Reshaping a minibinder against a Devosia DUF1905 protein

The target is a DUF1905 domain-containing protein from Devosia, and the sequence used here may be a single domain of it. The site is a patch of strands bordered by loops and a helix, and the binder is a helical protein of 84 residues.

Target sequence: MSVNRLQFRAAVIYWRGPAPFLFAAIPAALAADIRALGSAVSYGWGCIPVSAQIGEARFTTSLLPKDGSYLLPLKVAARKAIGPVDVGDTLDVSLDIGTSR

Starting binder: ESREELMRKIENVFNRMVRLAYKYVKITGSEEKAESLFDFLGLLRQFVKGMPKMSKKDLREFLDFLRDFLDDLEYEVEEAEAAQ

A model of the two together, with the target as the first chain:
């Protein structure tokens, strides 16, 4: 398993309106690094497998490309471990790129 | 598991997500939430249409990705039903 860890703060957003899904918006400054690290492991459909940690919550998912950067899905199971999150919150995120199930 | 079986499972999960989305919109009665939800499903549908270009490994990971959103939508429907 190849592990390159990134640590950053990310704002919680909706994808494009009050849909029932939340995301952590990856800072634009990191997009090139993530794209480079993900190039060897990205799926044919453009998303990048990651392992994420926020507080004590550890979960796997895939980064969704959007607007020149990426969104980290904040699935409900992860949010139960993180605690209450809402749009506008900022989270401390650690990502390992290329890890998946 | 063959590619064909994985692709069938992906289509089934996506179709279930669409059915749950209609249920969610009916319960909440919000046109704004409906527009947002179906817009996101439209994005996912584009990925589903791209399945022929995916490897078997990619199909497995995509199936798992969709299941996470299906689980989230199931949770939201249950919450909305409880709030009626």
């Amino acid at each position: 398993m190849s592990v390159n860890r990134l640590q950053f703060r990310a704002a919680v957003i909706y994808w494009r309106g009050p849909a029932p899904f939340l995301f952590a918006a990856i800072p634009a400054a990191l997009a090139a690094d993530i794209r480079a690290l993900g190039s060897a492991v990205s799926y044919g459909w453009g998303c990048i497998p990651v392992s994420a940690q926020i507080g004590e919550a550890r979960f796997t998912t895939s980064l969704l490309p959007k607007d020149g950067s990426y969104l980290l899905p904040l699935k409900v199971a992860a949010r139960k471990a993180i605690g209450p999150v809402d749009v506008g919150d900022t989270l401390d995120v650690s990502l390992d790129i290329g890890t998946s199930r | 598991e063959s590619r064909e079986e994985l692709m069938r499972k992906i289509e089934n999960v996506f179709n279930r997500m669409v059915r749950l989305a209609y249920k969610y919109v009916k319960i909440t009665g919000s046109e704004e939430k409906a527009e947002s939800l179906f817009d996101f499903l439209g994005l996912l549908r584009q990925f589903v249409k791209g399945m022929p270009k995916m490897s078997k490994k990619d199909l497995r990971e995509f199936l798992d990705f969709l299941r996470d959103f299906l689980d989230d939508l199931e949770y939201e429907v249950e919450e909305a039903e409880a709030a009626q």

On the target, F21, F23, L64 and P73 form a hydrophobic surface. Around it lie the loop from W15 to P20, another loop bearing Y43 and W45, and the positively charged K75 and R79. The binder engages this site mainly through helices 2 and 3.

Every structure and binding effect described here comes from computational prediction, with nothing measured. Each variant is made from, and compared with, the best design so far, called the parent. Changes always refer to binder residues.

1. L37Y sends computed binding sharply down. In binder helix 2, leucine rests against target F21. Tyrosine keeps that contact and reaches target P20, but binder S36 stops packing on target G17, P18 and A19. The larger ring may displace this loop, and new polar contacts elsewhere do not compensate. The parent keeps leucine.

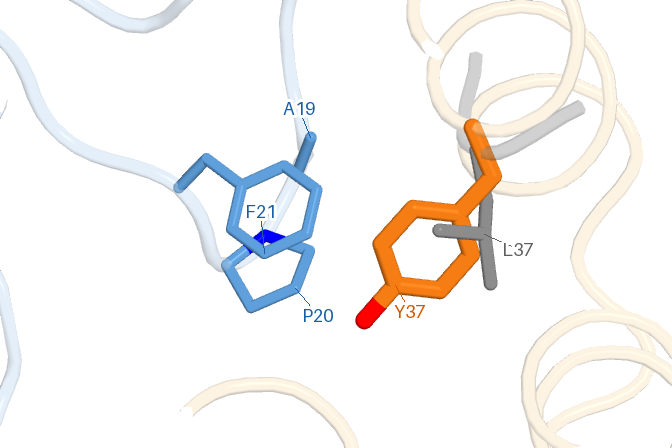
L37Y beside target A19, P20 and F21, with the old side chain gray, the new one orange and target residues blue, as in all the close-ups. In every panel, a dashed line is a polar contact in that particular model; the text follows the consensus of the predictions, so the two can differ.

2. F40Y is predicted to be very harmful and is dropped. The helix 2 phenylalanine sits among target W15, F21 and F23, whereas the variant cannot be placed reliably on the target. A likely reason is that this hydrophobic pocket offers the added hydroxyl neither room nor a partner.

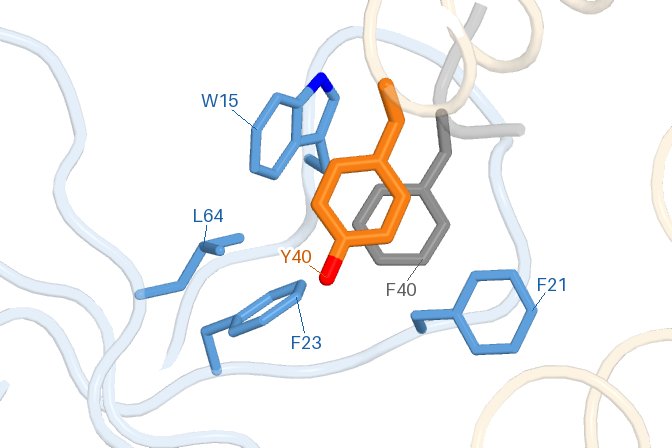
F40Y with target W15, F21, F23 and L64.

3. With L73Q, computed binding falls steeply, so leucine stays. This helix 3 residue only grazes target P20 and F21, yet glutamine leaves the binding arrangement uncertain. So light a contact hardly explains the loss; perhaps leucine supports the binder's own helix packing.

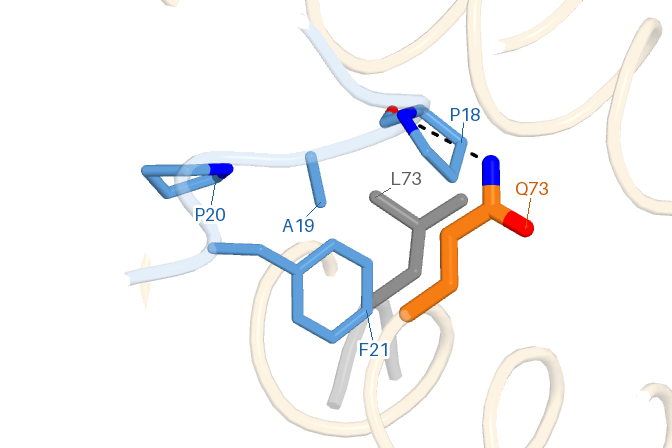
L73Q near target P18, A19, P20 and F21.

4. L43Y is predicted to be helpful, and the variant becomes the parent. On helix 2, tyrosine preserves leucine's packing against target W15 and L64 and adds a hydrogen bond to the backbone of target P65. Binder D39 also gains a hydrogen bond to target W15. Unlike position 40, this spot seems to offer a hydroxyl a partner.

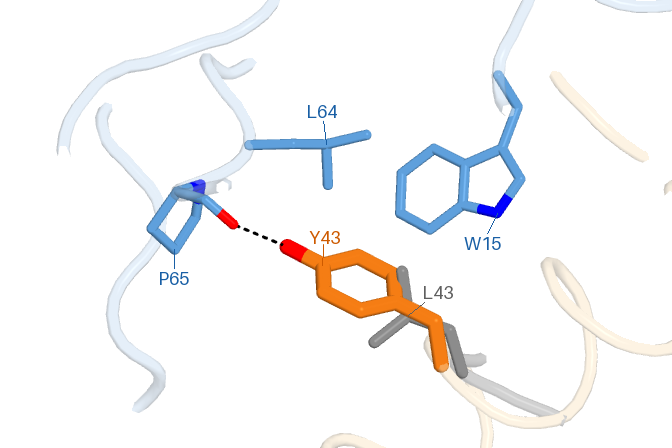
L43Y with target W15, L64 and P65.

5. Computed binding goes down with L37E, which is discarded. In the current parent, leucine lies against target P20 and F21, while glutamate makes no lasting contact, and the binder's contacts around target P18 rearrange. Together with L37Y, this suggests that the position needs a nonpolar side chain of moderate size.

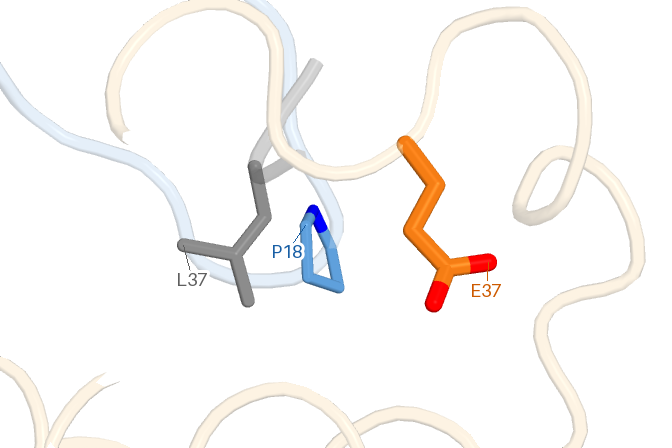
L37E near target P18, with the old binder laid onto the new pose.

6. E32D is predicted to be harmless, though no improvement, and the parent stands. Both acids touch target P18 from helix 2, so the extra length of glutamate appears unnecessary.

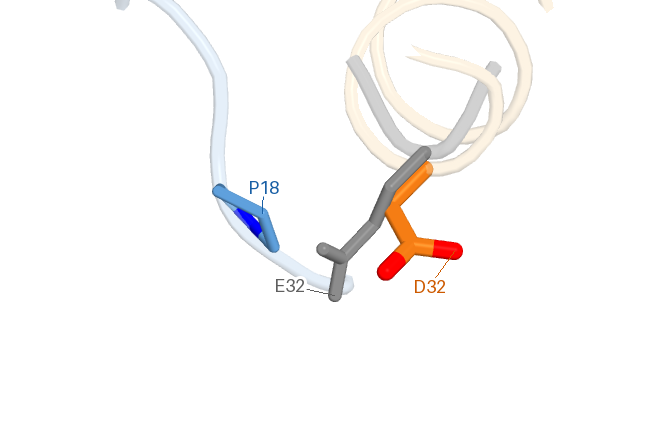
E32D beside target P18.

7. D64E leaves computed binding about level and is not adopted. Neither side chain holds a consistent target contact from this helix 3 position, which fits the lack of effect.

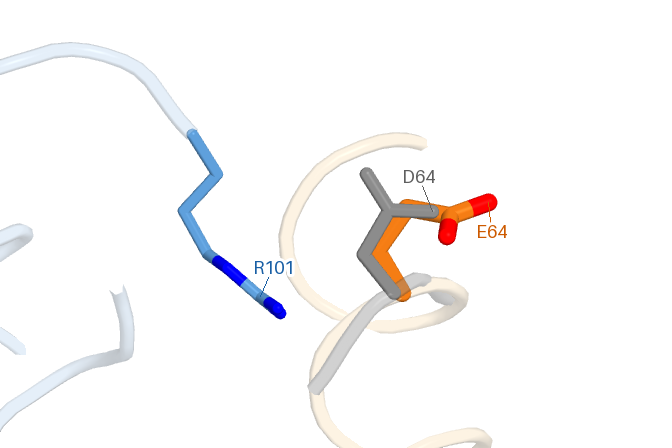
D64E near target R101.

8. F47D and D72R together bring a large drop in computed binding, and neither is kept. In the parent, F47 of helix 2 packs against target W45 and C47. D72 of helix 3 touches target F21, K75 and V76 and hydrogen-bonds to the V76 backbone. The variant has no dependable docked structure. Putting a charge on a hydrophobic patch could be costly, as could bringing arginine near target K75 and R79, but the two effects cannot be separated.

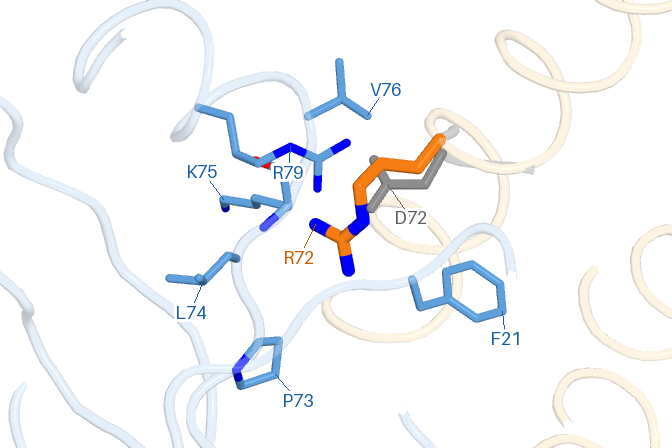
D72R with target F21, K75, V76 and R79, the variant laid onto the earlier design's pose.

9. The pair D39F and E76L is predicted to be harmful and is set aside. On helix 2, phenylalanine still touches target R16 but loses aspartate's salt bridge to it and the hydrogen bond to target W15. On helix 3, leucine packs against target P20, as glutamate does. The lost polar bonds are a plausible cause, although neither change is tested alone.

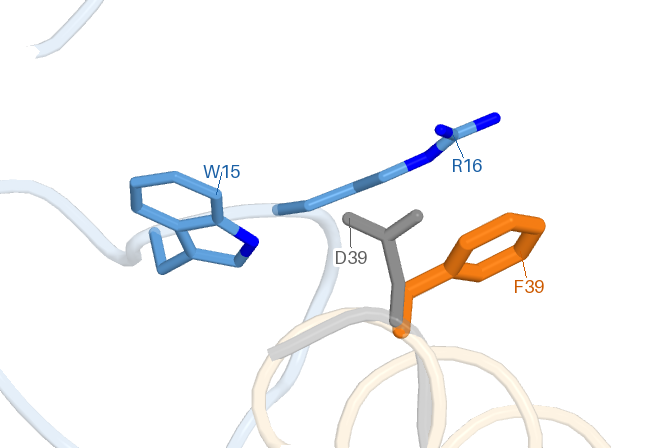
D39F beside target W15 and R16.

10. F40L makes little difference to computed binding, so the parent retains phenylalanine. Leucine still meets target W15 and F21 but falls short of F23 and L64. Compared with F40Y, this suggests that the pocket tolerates a smaller hydrophobic group much better than a larger one with a polar tip.

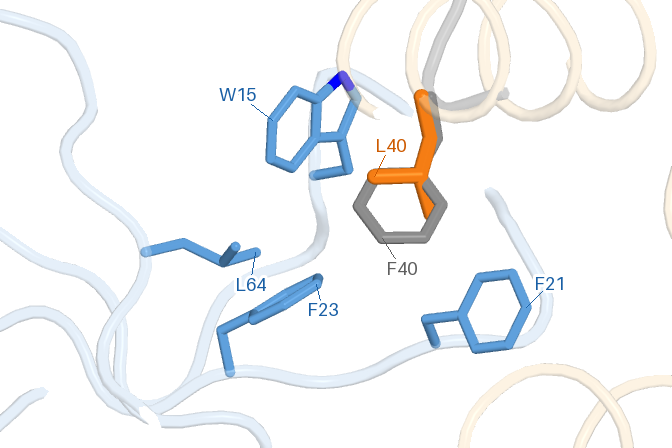
F40L with target W15, F21, F23 and L64.

11. Combining D64G with D72E lowers computed binding, and both are dropped. Glycine 64 only brushes target R101. Glutamate 72 gains a salt bridge to target R79 but gives up aspartate's contact with K75 and its hydrogen bond to the V76 backbone. That may be a poor trade, or glycine may destabilize helix 3; either could explain the result.

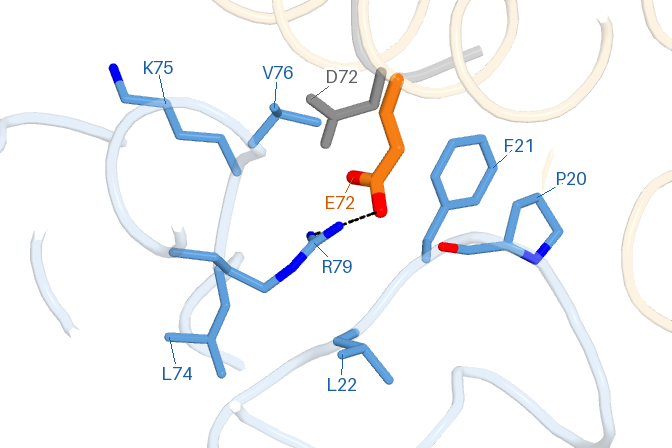
D72E with target F21, K75, V76 and R79.

12. Computed binding goes up with F47M, which joins L43Y in the parent. Methionine touches target W45 and C47, just as phenylalanine does, but the surroundings shift. Binder M54, F62 and F65 leave target W45 while binder Q46 meets it, and binder E61 and F62 reach target P49 and Y43, respectively. A flexible hydrophobic chain may let this end of the interface settle more comfortably.

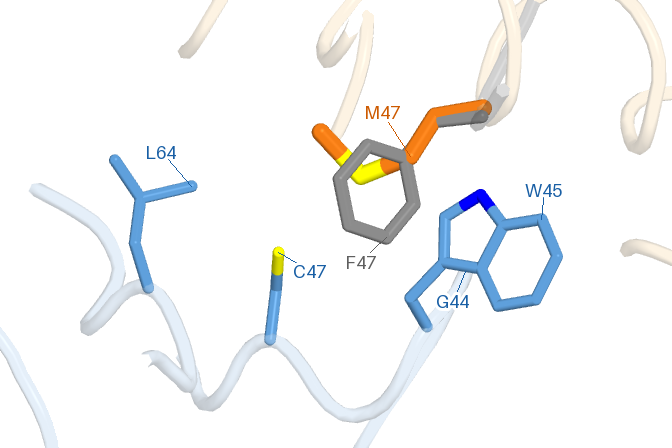
F47M with target G44, W45, C47 and L64.

13. K33T with E61I is predicted to be helpful, and both are carried forward. On helix 2, threonine replaces lysine's packing against target P18 with a hydrogen bond to that residue's backbone. On helix 3, isoleucine covers target Y43 and P49 as glutamate does, but offers those rings an uncharged, hydrophobic surface. Either change, or both, could account for the gain.

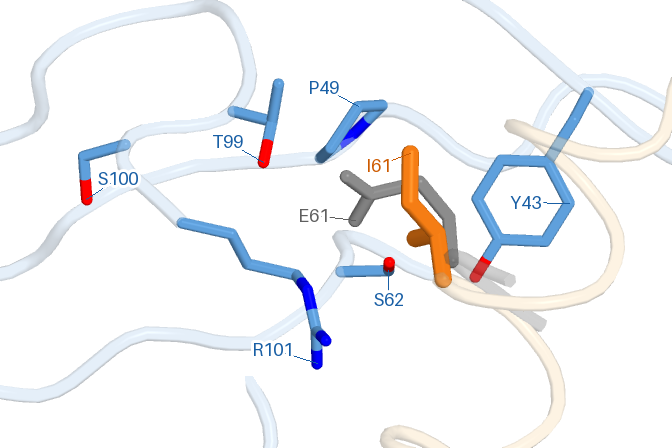
E61I with target Y43, P49 and S62.

14. D58R is predicted to be neutral and is not retained. Aspartate on helix 3 touches target Y43. Arginine keeps that contact, packs against target V41 and hydrogen-bonds to the backbone of target A40 and V41. These additions bring no clear benefit, possibly because fixing a long, flexible side chain in place has its own cost.

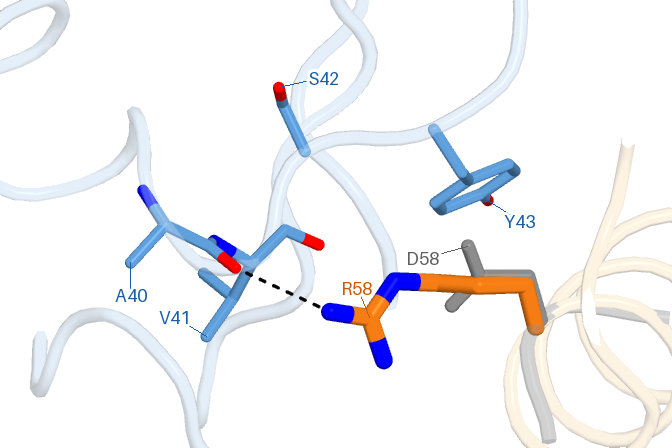
D58R with target A40, V41, S42 and Y43.

15. Computed binding holds steady when D58R is paired with E76H, leaving the parent in place. Arginine again bonds to the target backbone, now from A40 through S42. Histidine 76 exchanges glutamate's salt bridge to target R79 for a hydrogen bond, keeps the packing on target P20, and adds a bond to the P20 backbone and contact with target V76. The exchange appears roughly even.

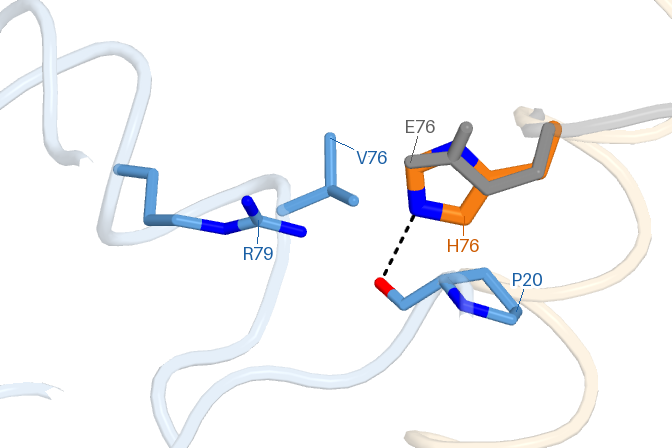
E76H, from the paired variant, with target P20, V76 and R79.

16. E76H alone is predicted to be harmless but offers no advantage, so glutamate remains. Histidine again bonds to the backbone of target P20 and touches P20 and V76, this time without a bond to R79. The parent's salt bridge therefore seems replaceable, at least when other contacts take its place.

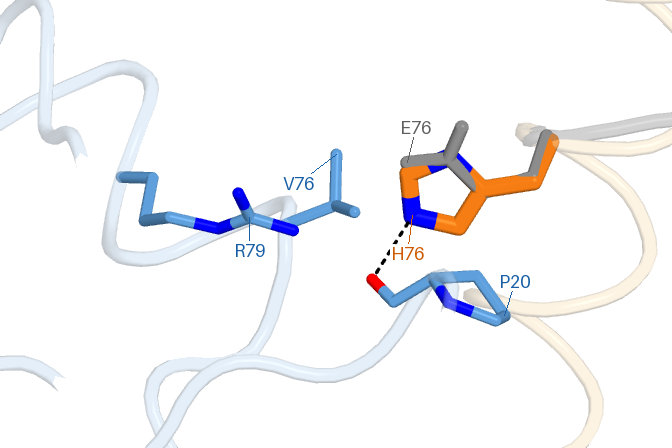
E76H alone with target P20, V76 and R79.

17. With K57R, computed binding is essentially unchanged, and the parent is kept. Lysine on helix 3 has no stable contact with the target, and arginine only skims target V41. The salt bridge from binder E76 to target R79 also disappears, again without evident cost.

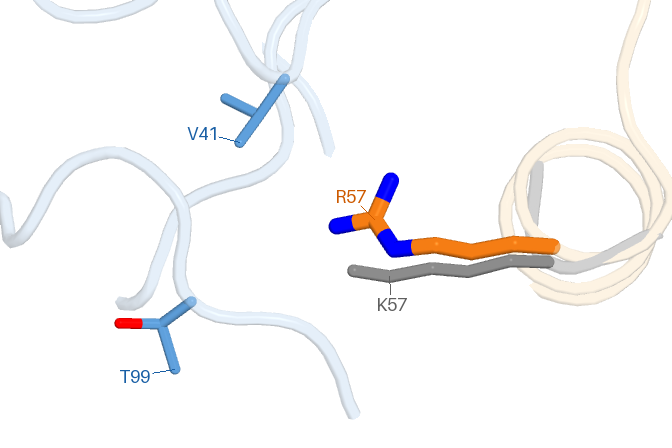
K57R near target V41 and T99.

18. K57R and D58R together are predicted to be neutral, and neither is adopted. Arginine 57, in place of the disengaged lysine, lightly touches target S100 and R101. Arginine 58 keeps aspartate's contact with target Y43 and bonds to the backbone of target A40 and S42. Their partners shift between variants, suggesting a loosely held edge of the interface.

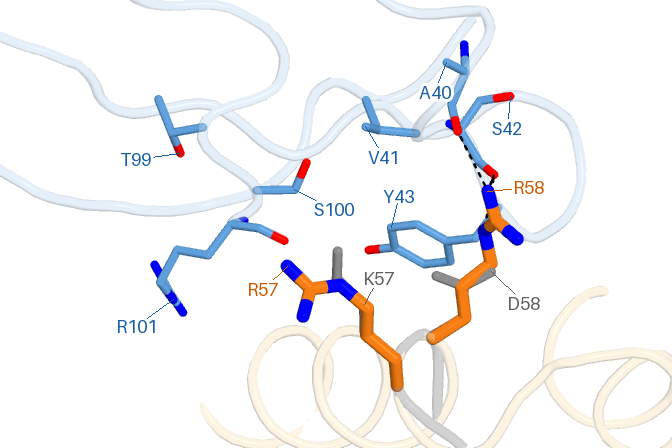
K57R and D58R with target A40, S42, Y43, S100 and R101.

The best design overall is variant 13, which carries K33T, L43Y, F47M and E61I. Its modelled interface is confident, and its predicted binding is far better than that of the start.

Final binder: ESREELMRKIENVFNRMVRLAYKYVKITGSEETAESLFDFLGYLRQMVKGMPKMSKKDLRIFLDFLRDFLDDLEYEVEEAEAAQ

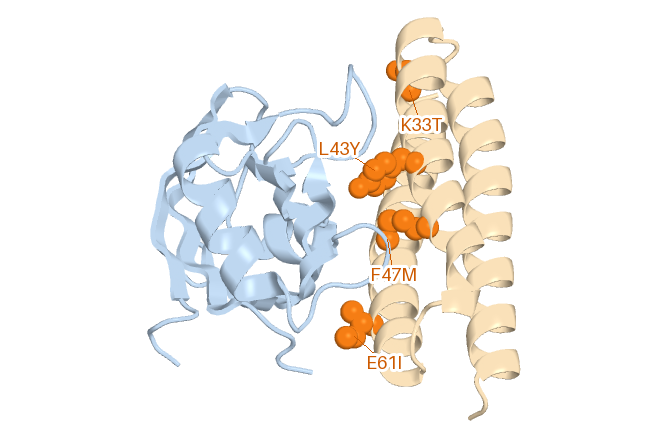
The whole final complex, with the target pale blue, the binder pale orange and the side chains that differ from the start as orange spheres.

For this target, the predictions favor a hydrophobic center with carefully sized side chains. Binder position 37 suits leucine against target P20 and F21, and position 40 takes phenylalanine or leucine against target W15 and F21. Binder F65 and F69, never varied, cover target L64, P73 and F23. Tyrosine is preferred at binder position 43, where it can reach the target P65 backbone, and methionine at 47, beside target C47. Threonine 33 and isoleucine 61 are favored as a pair.

Around that center, the predictions support keeping binder D39 by target W15 and R16, and D72 against the target V76 backbone, although both were changed only in pairs. Binder positions 32, 57, 58, 64 and 76 accept the polar replacements tried singly, with no predicted gain even when contacts are added. The changes to avoid are tyrosine or glutamate at 37, tyrosine at 40, glutamine at 73, and the combinations F47D with D72R, D39F with E76L, and D64G with D72E.